Side-chain swaps in a minibinder against a YdhG-like domain-containing protein

The target was a YdhG-like domain-containing protein from a Flavobacteriaceae bacterium: MLNPTENYFLRQKEPYQSIMLYIRSLLLKPALGIVEKHKYGIPFYYANNKPLCYLNVLKGTRFVDIAFVKGKELKKEFPILKDYKNRKFTRSLQLEKIEDLDEGAFLSIVRSSIELNQKKIALKQ

The starting binder was: MSKQDKLLKKADKLYDEVEKDIKGKDKKILGAMLAYAILNFNDFDEMEKYLNYVEKLVKKKKKQ

Here is the predicted structure of the unmutated complex.
Amino acid sequence: MLNPTENYFLRQKEPYQSIMLYIRSLLLKPALGIVEKHKYGIPFYYANNKPLCYLNVLKGTRFVDIAFVKGKELKKEFPILKDYKNRKFTRSLQLEKIEDLDEGAFLSIVRSSIELNQKKIALKQ
Amino acid sequence: MSKQDKLLKKADKLYDEVEKDIKGKDKKILGAMLAYAILNFNDFDEMEKYLNYVEKLVKKKKKQ
Repeated sequence: MLNPTENYFLRQKEPYQSIMLYIRSLLLKPALGIVEKHKYGIPFYYANNKPLCYLNVLKGTRFVDIAFVKGKELKKEFPILKDYKNRKFTRSLQLEKIEDLDEGAFLSIVRSSIELNQKKIALKQ
Repeated sequence: MSKQDKLLKKADKLYDEVEKDIKGKDKKILGAMLAYAILNFNDFDEMEKYLNYVEKLVKKKKKQ
């Protein structure tokens, strides 16, 4: 019996299904400690009980949107991250095909996103 | 905790409440409103006002 997340991926059209499943495999590497949840109708990824990113294909687009919720901060180190619809915080990698993915860069962004979720608020001292 | 973190946590909590406690058409409507907030808002203050409004609706529907 499929959970809502598995059902979501099964419903995706190619090439988006294959791209998403590959990205999912990278995010769920055990060493990263990332938890996958079905939230807001899409797969969301958490570390330290805070969201990192989500996967979607926005209506009217032709790409998989890998959207990092703290992307504005991440973009300072990773200028490859794109804005879509002038989102204030979220920045994305946008893939029309799997060959567009720089796996090393992606994993670096993921690790930096995890670090942002680990930070305590101590900057004012 | 940043304002972004607080708003995301609030949205997640409301979404979980909707999925758990709200039935039928209202579940679909409230879920879609929360998805809209997560995917589309550009402004923390506007997002916060919107989530406060959704929170009121969720509490009202839970009592029905």

None of these binders was made or assayed; their structures and binding effects are all predictions.

The first mutant, M1→I/D5→E/L34→Y, was predicted to be a far weaker binder than the start. Binder D5, in helix 1, had formed salt bridges with target K50 and K70, while L34, in helix 2, had rested on target Y40. Binder M1 had no lasting contact. The mutant could not be placed reliably, and no single swap could be blamed.

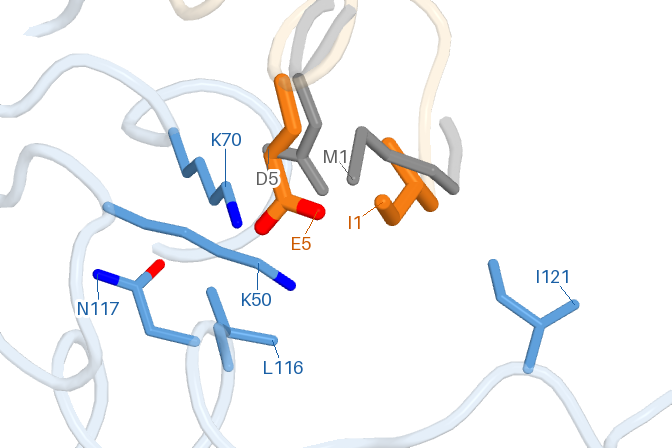
D5→E and M1→I, laid onto the earlier pose near target K50, K70 and I121, with old side chains gray, new ones orange and target residues blue. The close-ups each come from a single predicted structure, whose polar contacts are dashed; only those that persist from model to model count as bonds in the text.

The Q4→S/D16→I mutant's modelled grip was far looser, with no dependable pose. In helix 1, Q4 had hydrogen-bonded to the backbone of target V69, and D16 had paired with target K39. Serine may have been too short, and isoleucine cannot form a salt bridge.

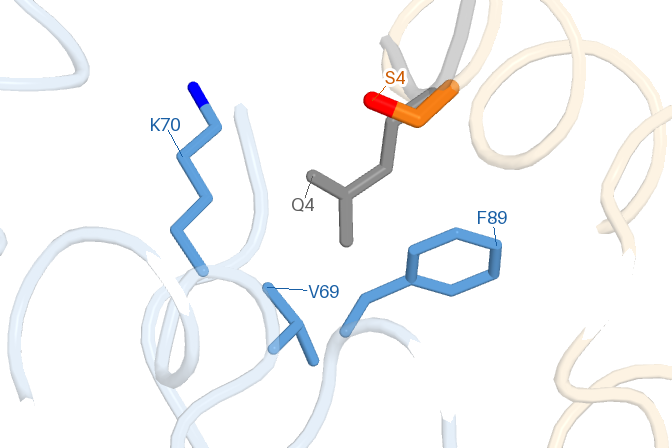
Q4→S, laid onto the earlier pose beside target V69, K70 and F89.

Q4→E/N42→D was expected to weaken binding greatly, and its placement was uncertain. The binder's loop residue N42 had leaned on target R87 and bonded to the backbone of target N86. Both swaps turned amides into acids, perhaps removing useful hydrogen-bond donors.

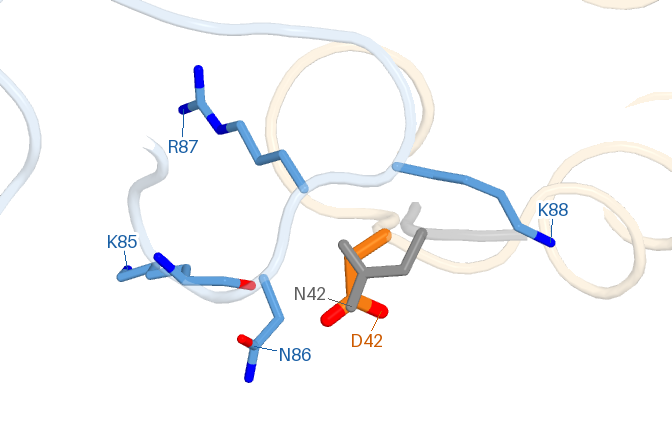
N42→D beside target N86, R87 and K88.

The Q4→K/F44→L swaps severely compromised predicted affinity and left the pose unresolved. Binder F44, in helix 3, had lain against target F89. Losing that aromatic pairing, the glutamine that bonded to target V69, or both could have been responsible.

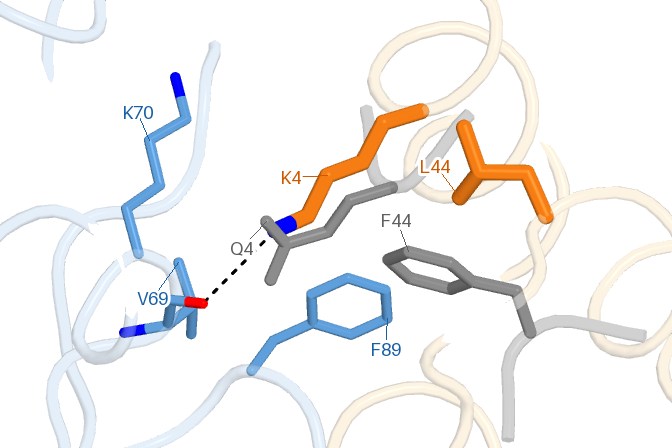
Q4→K and F44→L with target V69, K70 and F89.

F44→I alone, set against the running best, was computed to be a weaker binder. No trustworthy pose emerged, but isoleucine is also hydrophobic, so the loss suggested that target F89 preferred the reach or flat face of a ring.

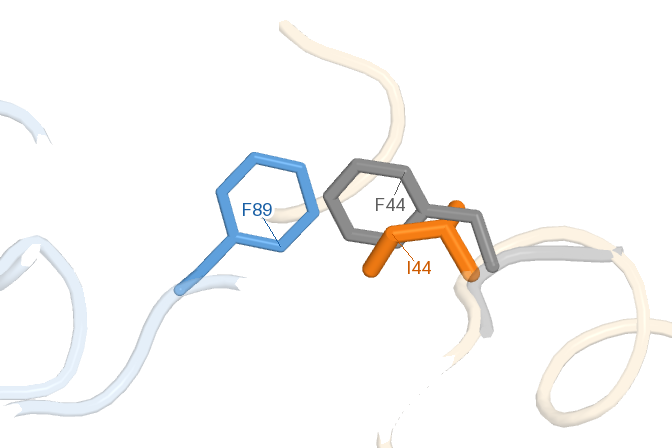
F44→I next to target F89.

The predicted grip of D5→N/D12→S was much looser, and its position unclear. Binder D12, in helix 1, had nestled against target Y40 and Y46 and hydrogen-bonded to both. Serine probably could not span that network, while asparagine lacked the charge that binder D5 had offered target K50 and K70.

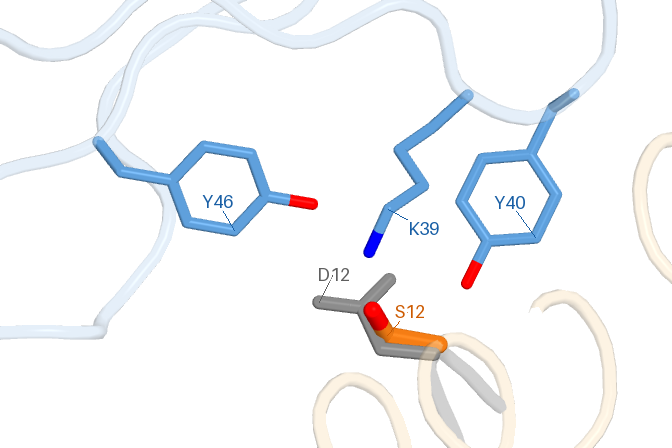
D12→S, laid onto the earlier pose among target K39, Y40 and Y46.

F41→L/L57→F was expected to improve binding and replaced the start as the running best. Neither old residue had held a steady contact; now L41, in the binder's loop, grazed target K88, and F57, in helix 3, still had no partner. Binder L39 gained packing with target I42 and F44, and binder D43 with target K88, while binder I38 left target F44 and binder N42 lost its bond to target N86. The benefit may have been indirect.

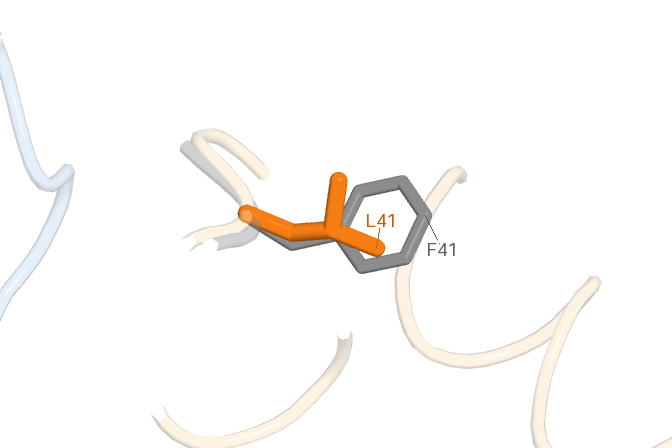
F41→L, with no target residue near enough to draw.

Y15→F/N42→T sharply reduced computed affinity and gave no reliable pose. Binder Y15, in helix 1, had lain against target K39 and Y40 and bonded to the target backbone there, which phenylalanine's side chain cannot do without a hydroxyl. Binder N42 had only brushed target R87 and K88, but a branched threonine might also have disturbed the loop.

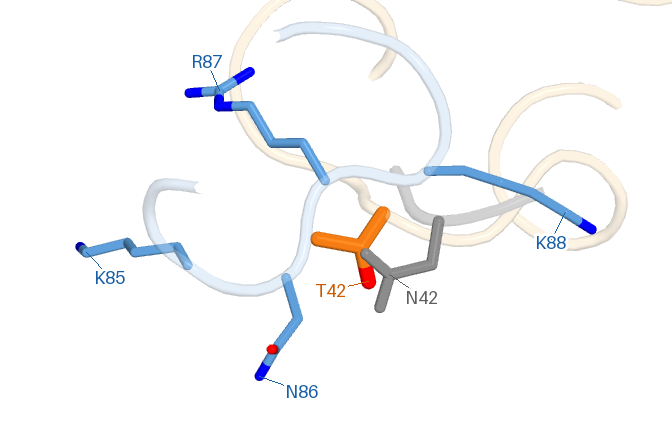
N42→T beside target N86, R87 and K88.

The I38→Q/L41→E mutant was modelled as a weaker binder than the running best. Q38, in helix 2, kept the packing on target Y40 and added a hydrogen bond to it. Binder E41 engaged far more than leucine had, lying against target R87 and F89 and bonding along target K88 to T90. However, binder A11 and D12 lost their hydrogen bonds to target Y40. That loss, and the cost of stripping water from polar groups, may have outweighed the gains.

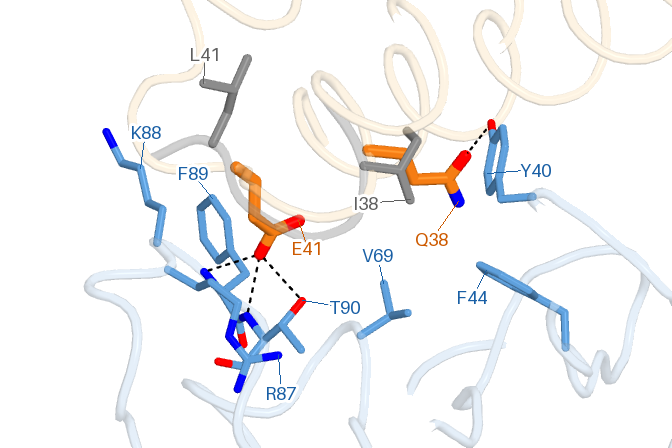
L41→E and I38→Q with target Y40, R87, K88, F89 and T90.

With Q4→E/L39→M/N42→D, the predicted grip was far looser and no pose was convincing. L39, in helix 2, had sat against the hydrophobic target residues I42, F44 and Y54. The same acidic pair had already fared badly, so methionine's own effect remained unknown.

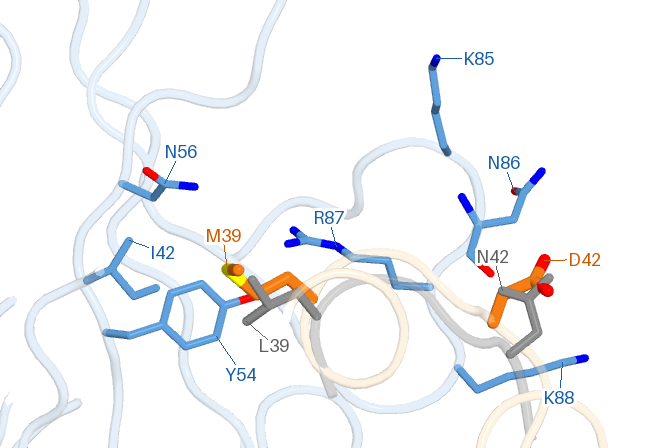
L39→M and N42→D with target I42, Y54, N86 and R87.

A11→S/A37→M was expected to strengthen binding, and both swaps were carried forward. S11, in helix 1, kept alanine's backbone hydrogen bond to target Y40 and added one through its hydroxyl. Binder position 37, in helix 2, had no steady contact before or after. The new bond was a plausible cause, though not isolated, and it came as binder L39 and D43 lost their recently gained packing.

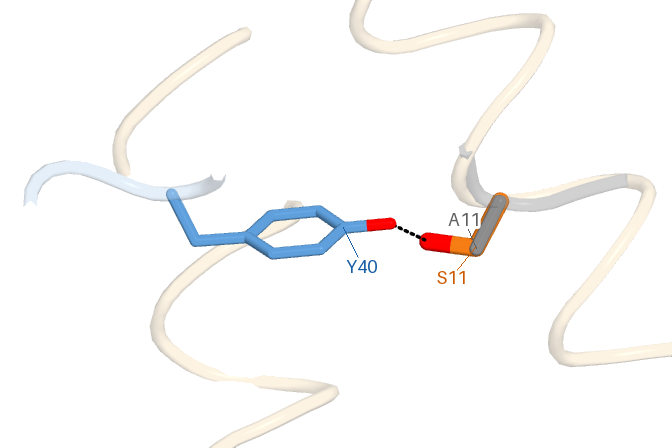
A11→S next to target Y40.

The Q4→M/M33→G/Y50→F swaps boosted predicted affinity and joined the running best. Binder M4 gave up the bond to target V69, kept a contact glutamine had by then made with target F89, and also lay against target K70. That hydrogen bond thus appeared dispensable. Binder positions 33 and 50, in helices 2 and 3, stayed off the target but could have contributed through the fold.

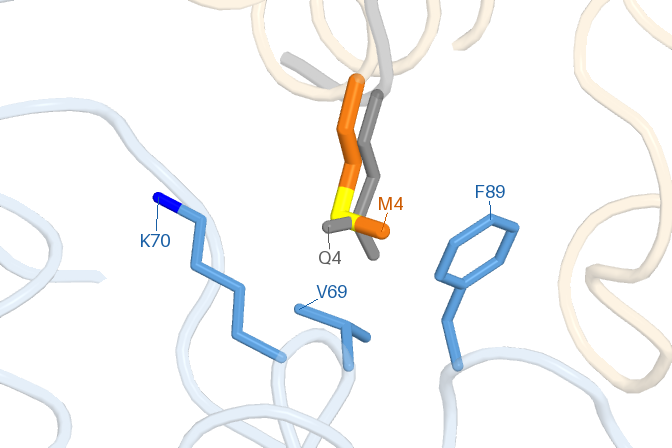
Q4→M among target V69, K70 and F89.

L39→W, compared with the running best, was predicted to be a weaker binder. Leucine had been touching target Y54; tryptophan kept that contact, reached target I42 and made a backbone hydrogen bond to target Y54. These additions did not explain the loss, although the bulky ring may have fitted with strain.

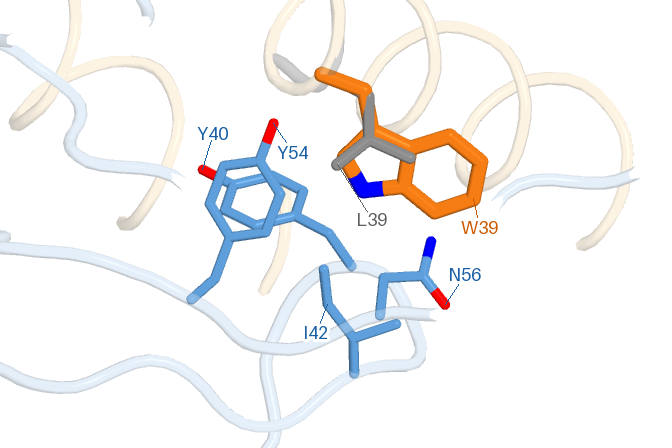
L39→W with target Y40, I42, Y54 and N56.

The I38→V mutant's computed grip was tighter, making it the running best. Valine touched target Y40 and F44 just as isoleucine had, and the binder's neighbouring L39 regained target I42 and F44. Trimming a methyl group may have let helix 2 settle more snugly.

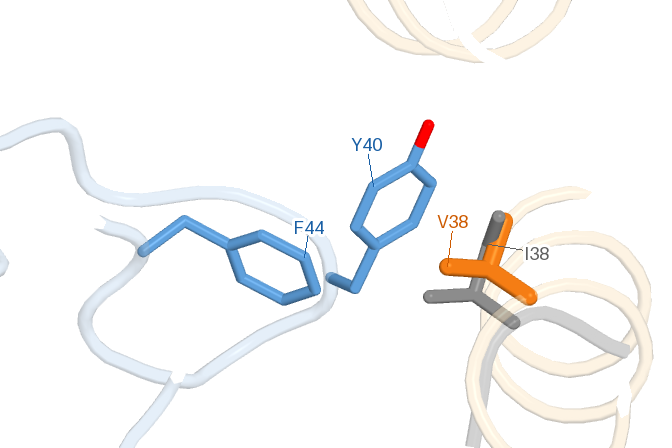
I38→V beside target Y40 and F44.

L39→F/L41→W was expected to weaken binding greatly. Binder F39 kept leucine's partners and added target Y40, while W41 rested on target F89, where leucine had only skimmed target K88 and F89. The contacts gave no clear reason, though crowding by the larger rings was possible.

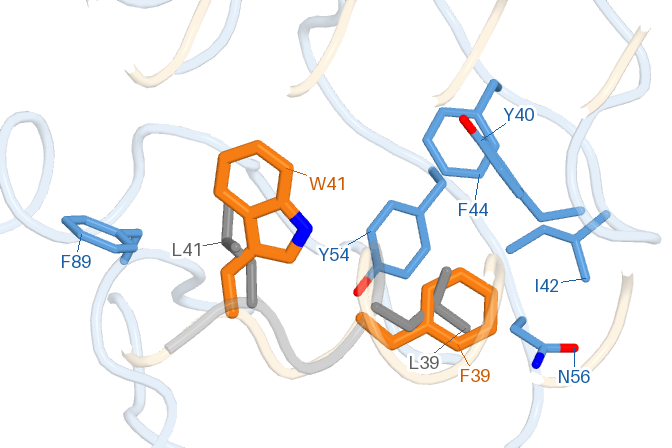
L39→F and L41→W with target Y40, I42, F44, Y54 and F89.

The L41→V swap compromised modelled affinity. Valine lost leucine's light touch on target K88 and F89. Binder L8 and N42 gained contacts, but packing was lost between binder D12 and target Y40 and between binder V38 and target F44, suggesting that the loop change had shifted the helices.

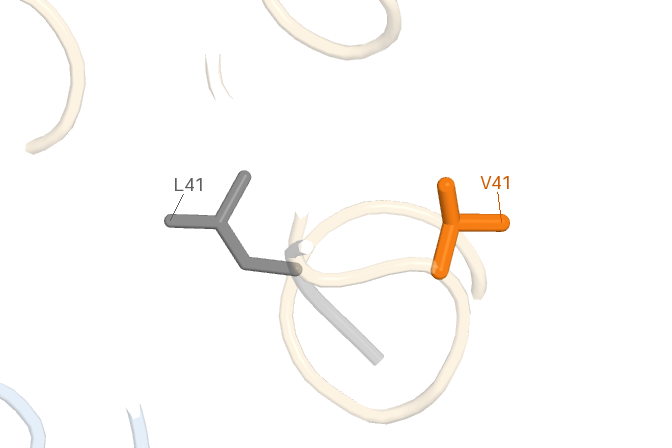
L41→V, with the old binder laid onto the new pose and no target residue near enough to draw.

V38→Y was predicted to be a roughly equivalent binder, so valine stayed. Tyrosine retained target Y40 and F44 and extended to target Y54. Other packing appeared too, but binder D12 no longer packed against target Y40, so gains and losses may have cancelled.

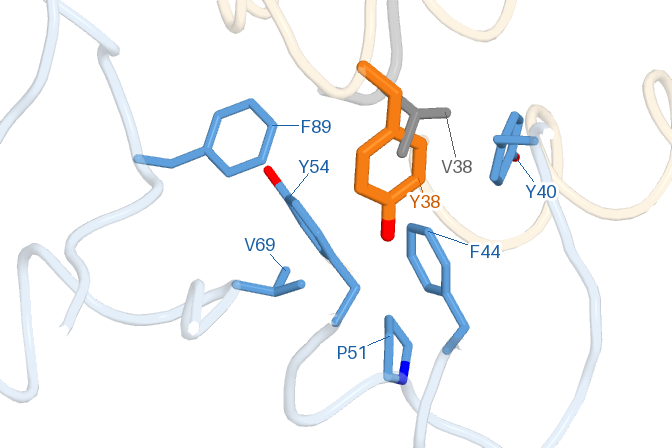
V38→Y among target Y40, F44 and Y54.

The modelled grip of M4→L/L8→K was far looser. Binder L4 kept target F89 but lost target K70. K8, in helix 1, retained leucine's contact with target P51 and added target V69, while binder V38 lost target F44. A charge on that nonpolar patch, near target lysines, was plausibly costly, though neither swap was tried alone.

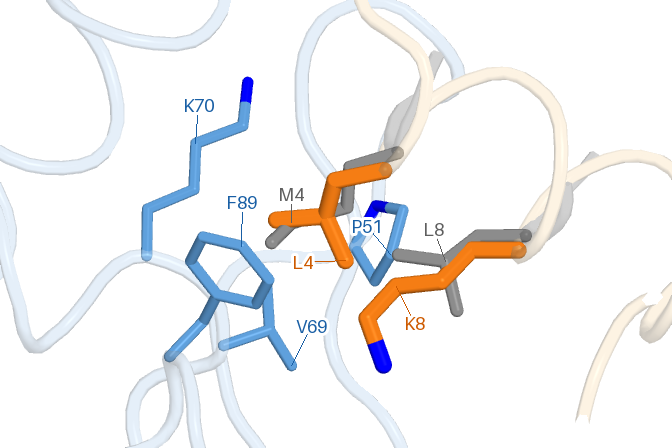
M4→L and L8→K with target P51, V69, K70 and F89.

The best design overall carried Q4→M/A11→S/M33→G/A37→M/I38→V/F41→L/Y50→F/L57→F. Its interface was confidently modelled, and it was predicted to bind far better than the start. Its sequence was: MSKMDKLLKKSDKLYDEVEKDIKGKDKKILGAGLAYMVLNLNDFDEMEKFLNYVEKFVKKKKKQ

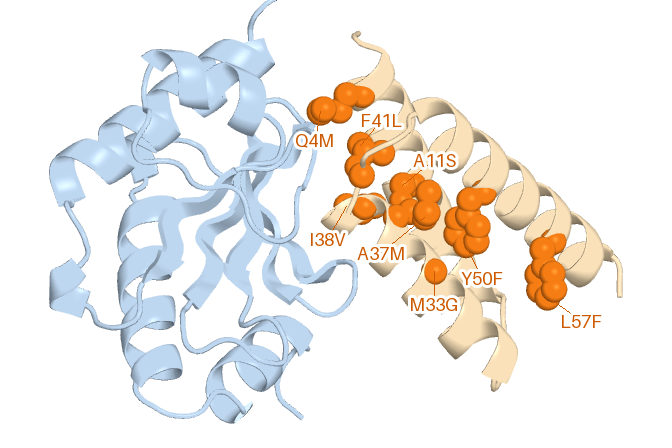
The final complex, with the target pale blue, the binder pale orange and side chains that differ from the start as orange spheres.

The predictions favored a binder that surrounded target Y40, with hydrogen bonds from binder S11, D12 and Y15 and packing from binder L34, A35 and V38. They favored keeping acids at binder positions 5 and 16, opposite target K50, K70 and K39, and nonpolar side chains at 4 and 8, with methionine against target K70 and F89 and leucine against target P51. Asparagine persisted at binder position 42, beside target K88. Most of these preferences rested on contacts and combined swaps, so they remained tentative.

Single swaps gave firmer guidance on the binder: valine over isoleucine at 38, with tyrosine tolerated; leucine over tryptophan at 39; leucine over valine at 41; and phenylalanine over isoleucine at 44, facing target F89. On balance, the predictions favored avoiding large rings at 39, paired acids at 4 and 42, lysine at 8, and extra contacts bought at the expense of the hydrogen bonds around target Y40.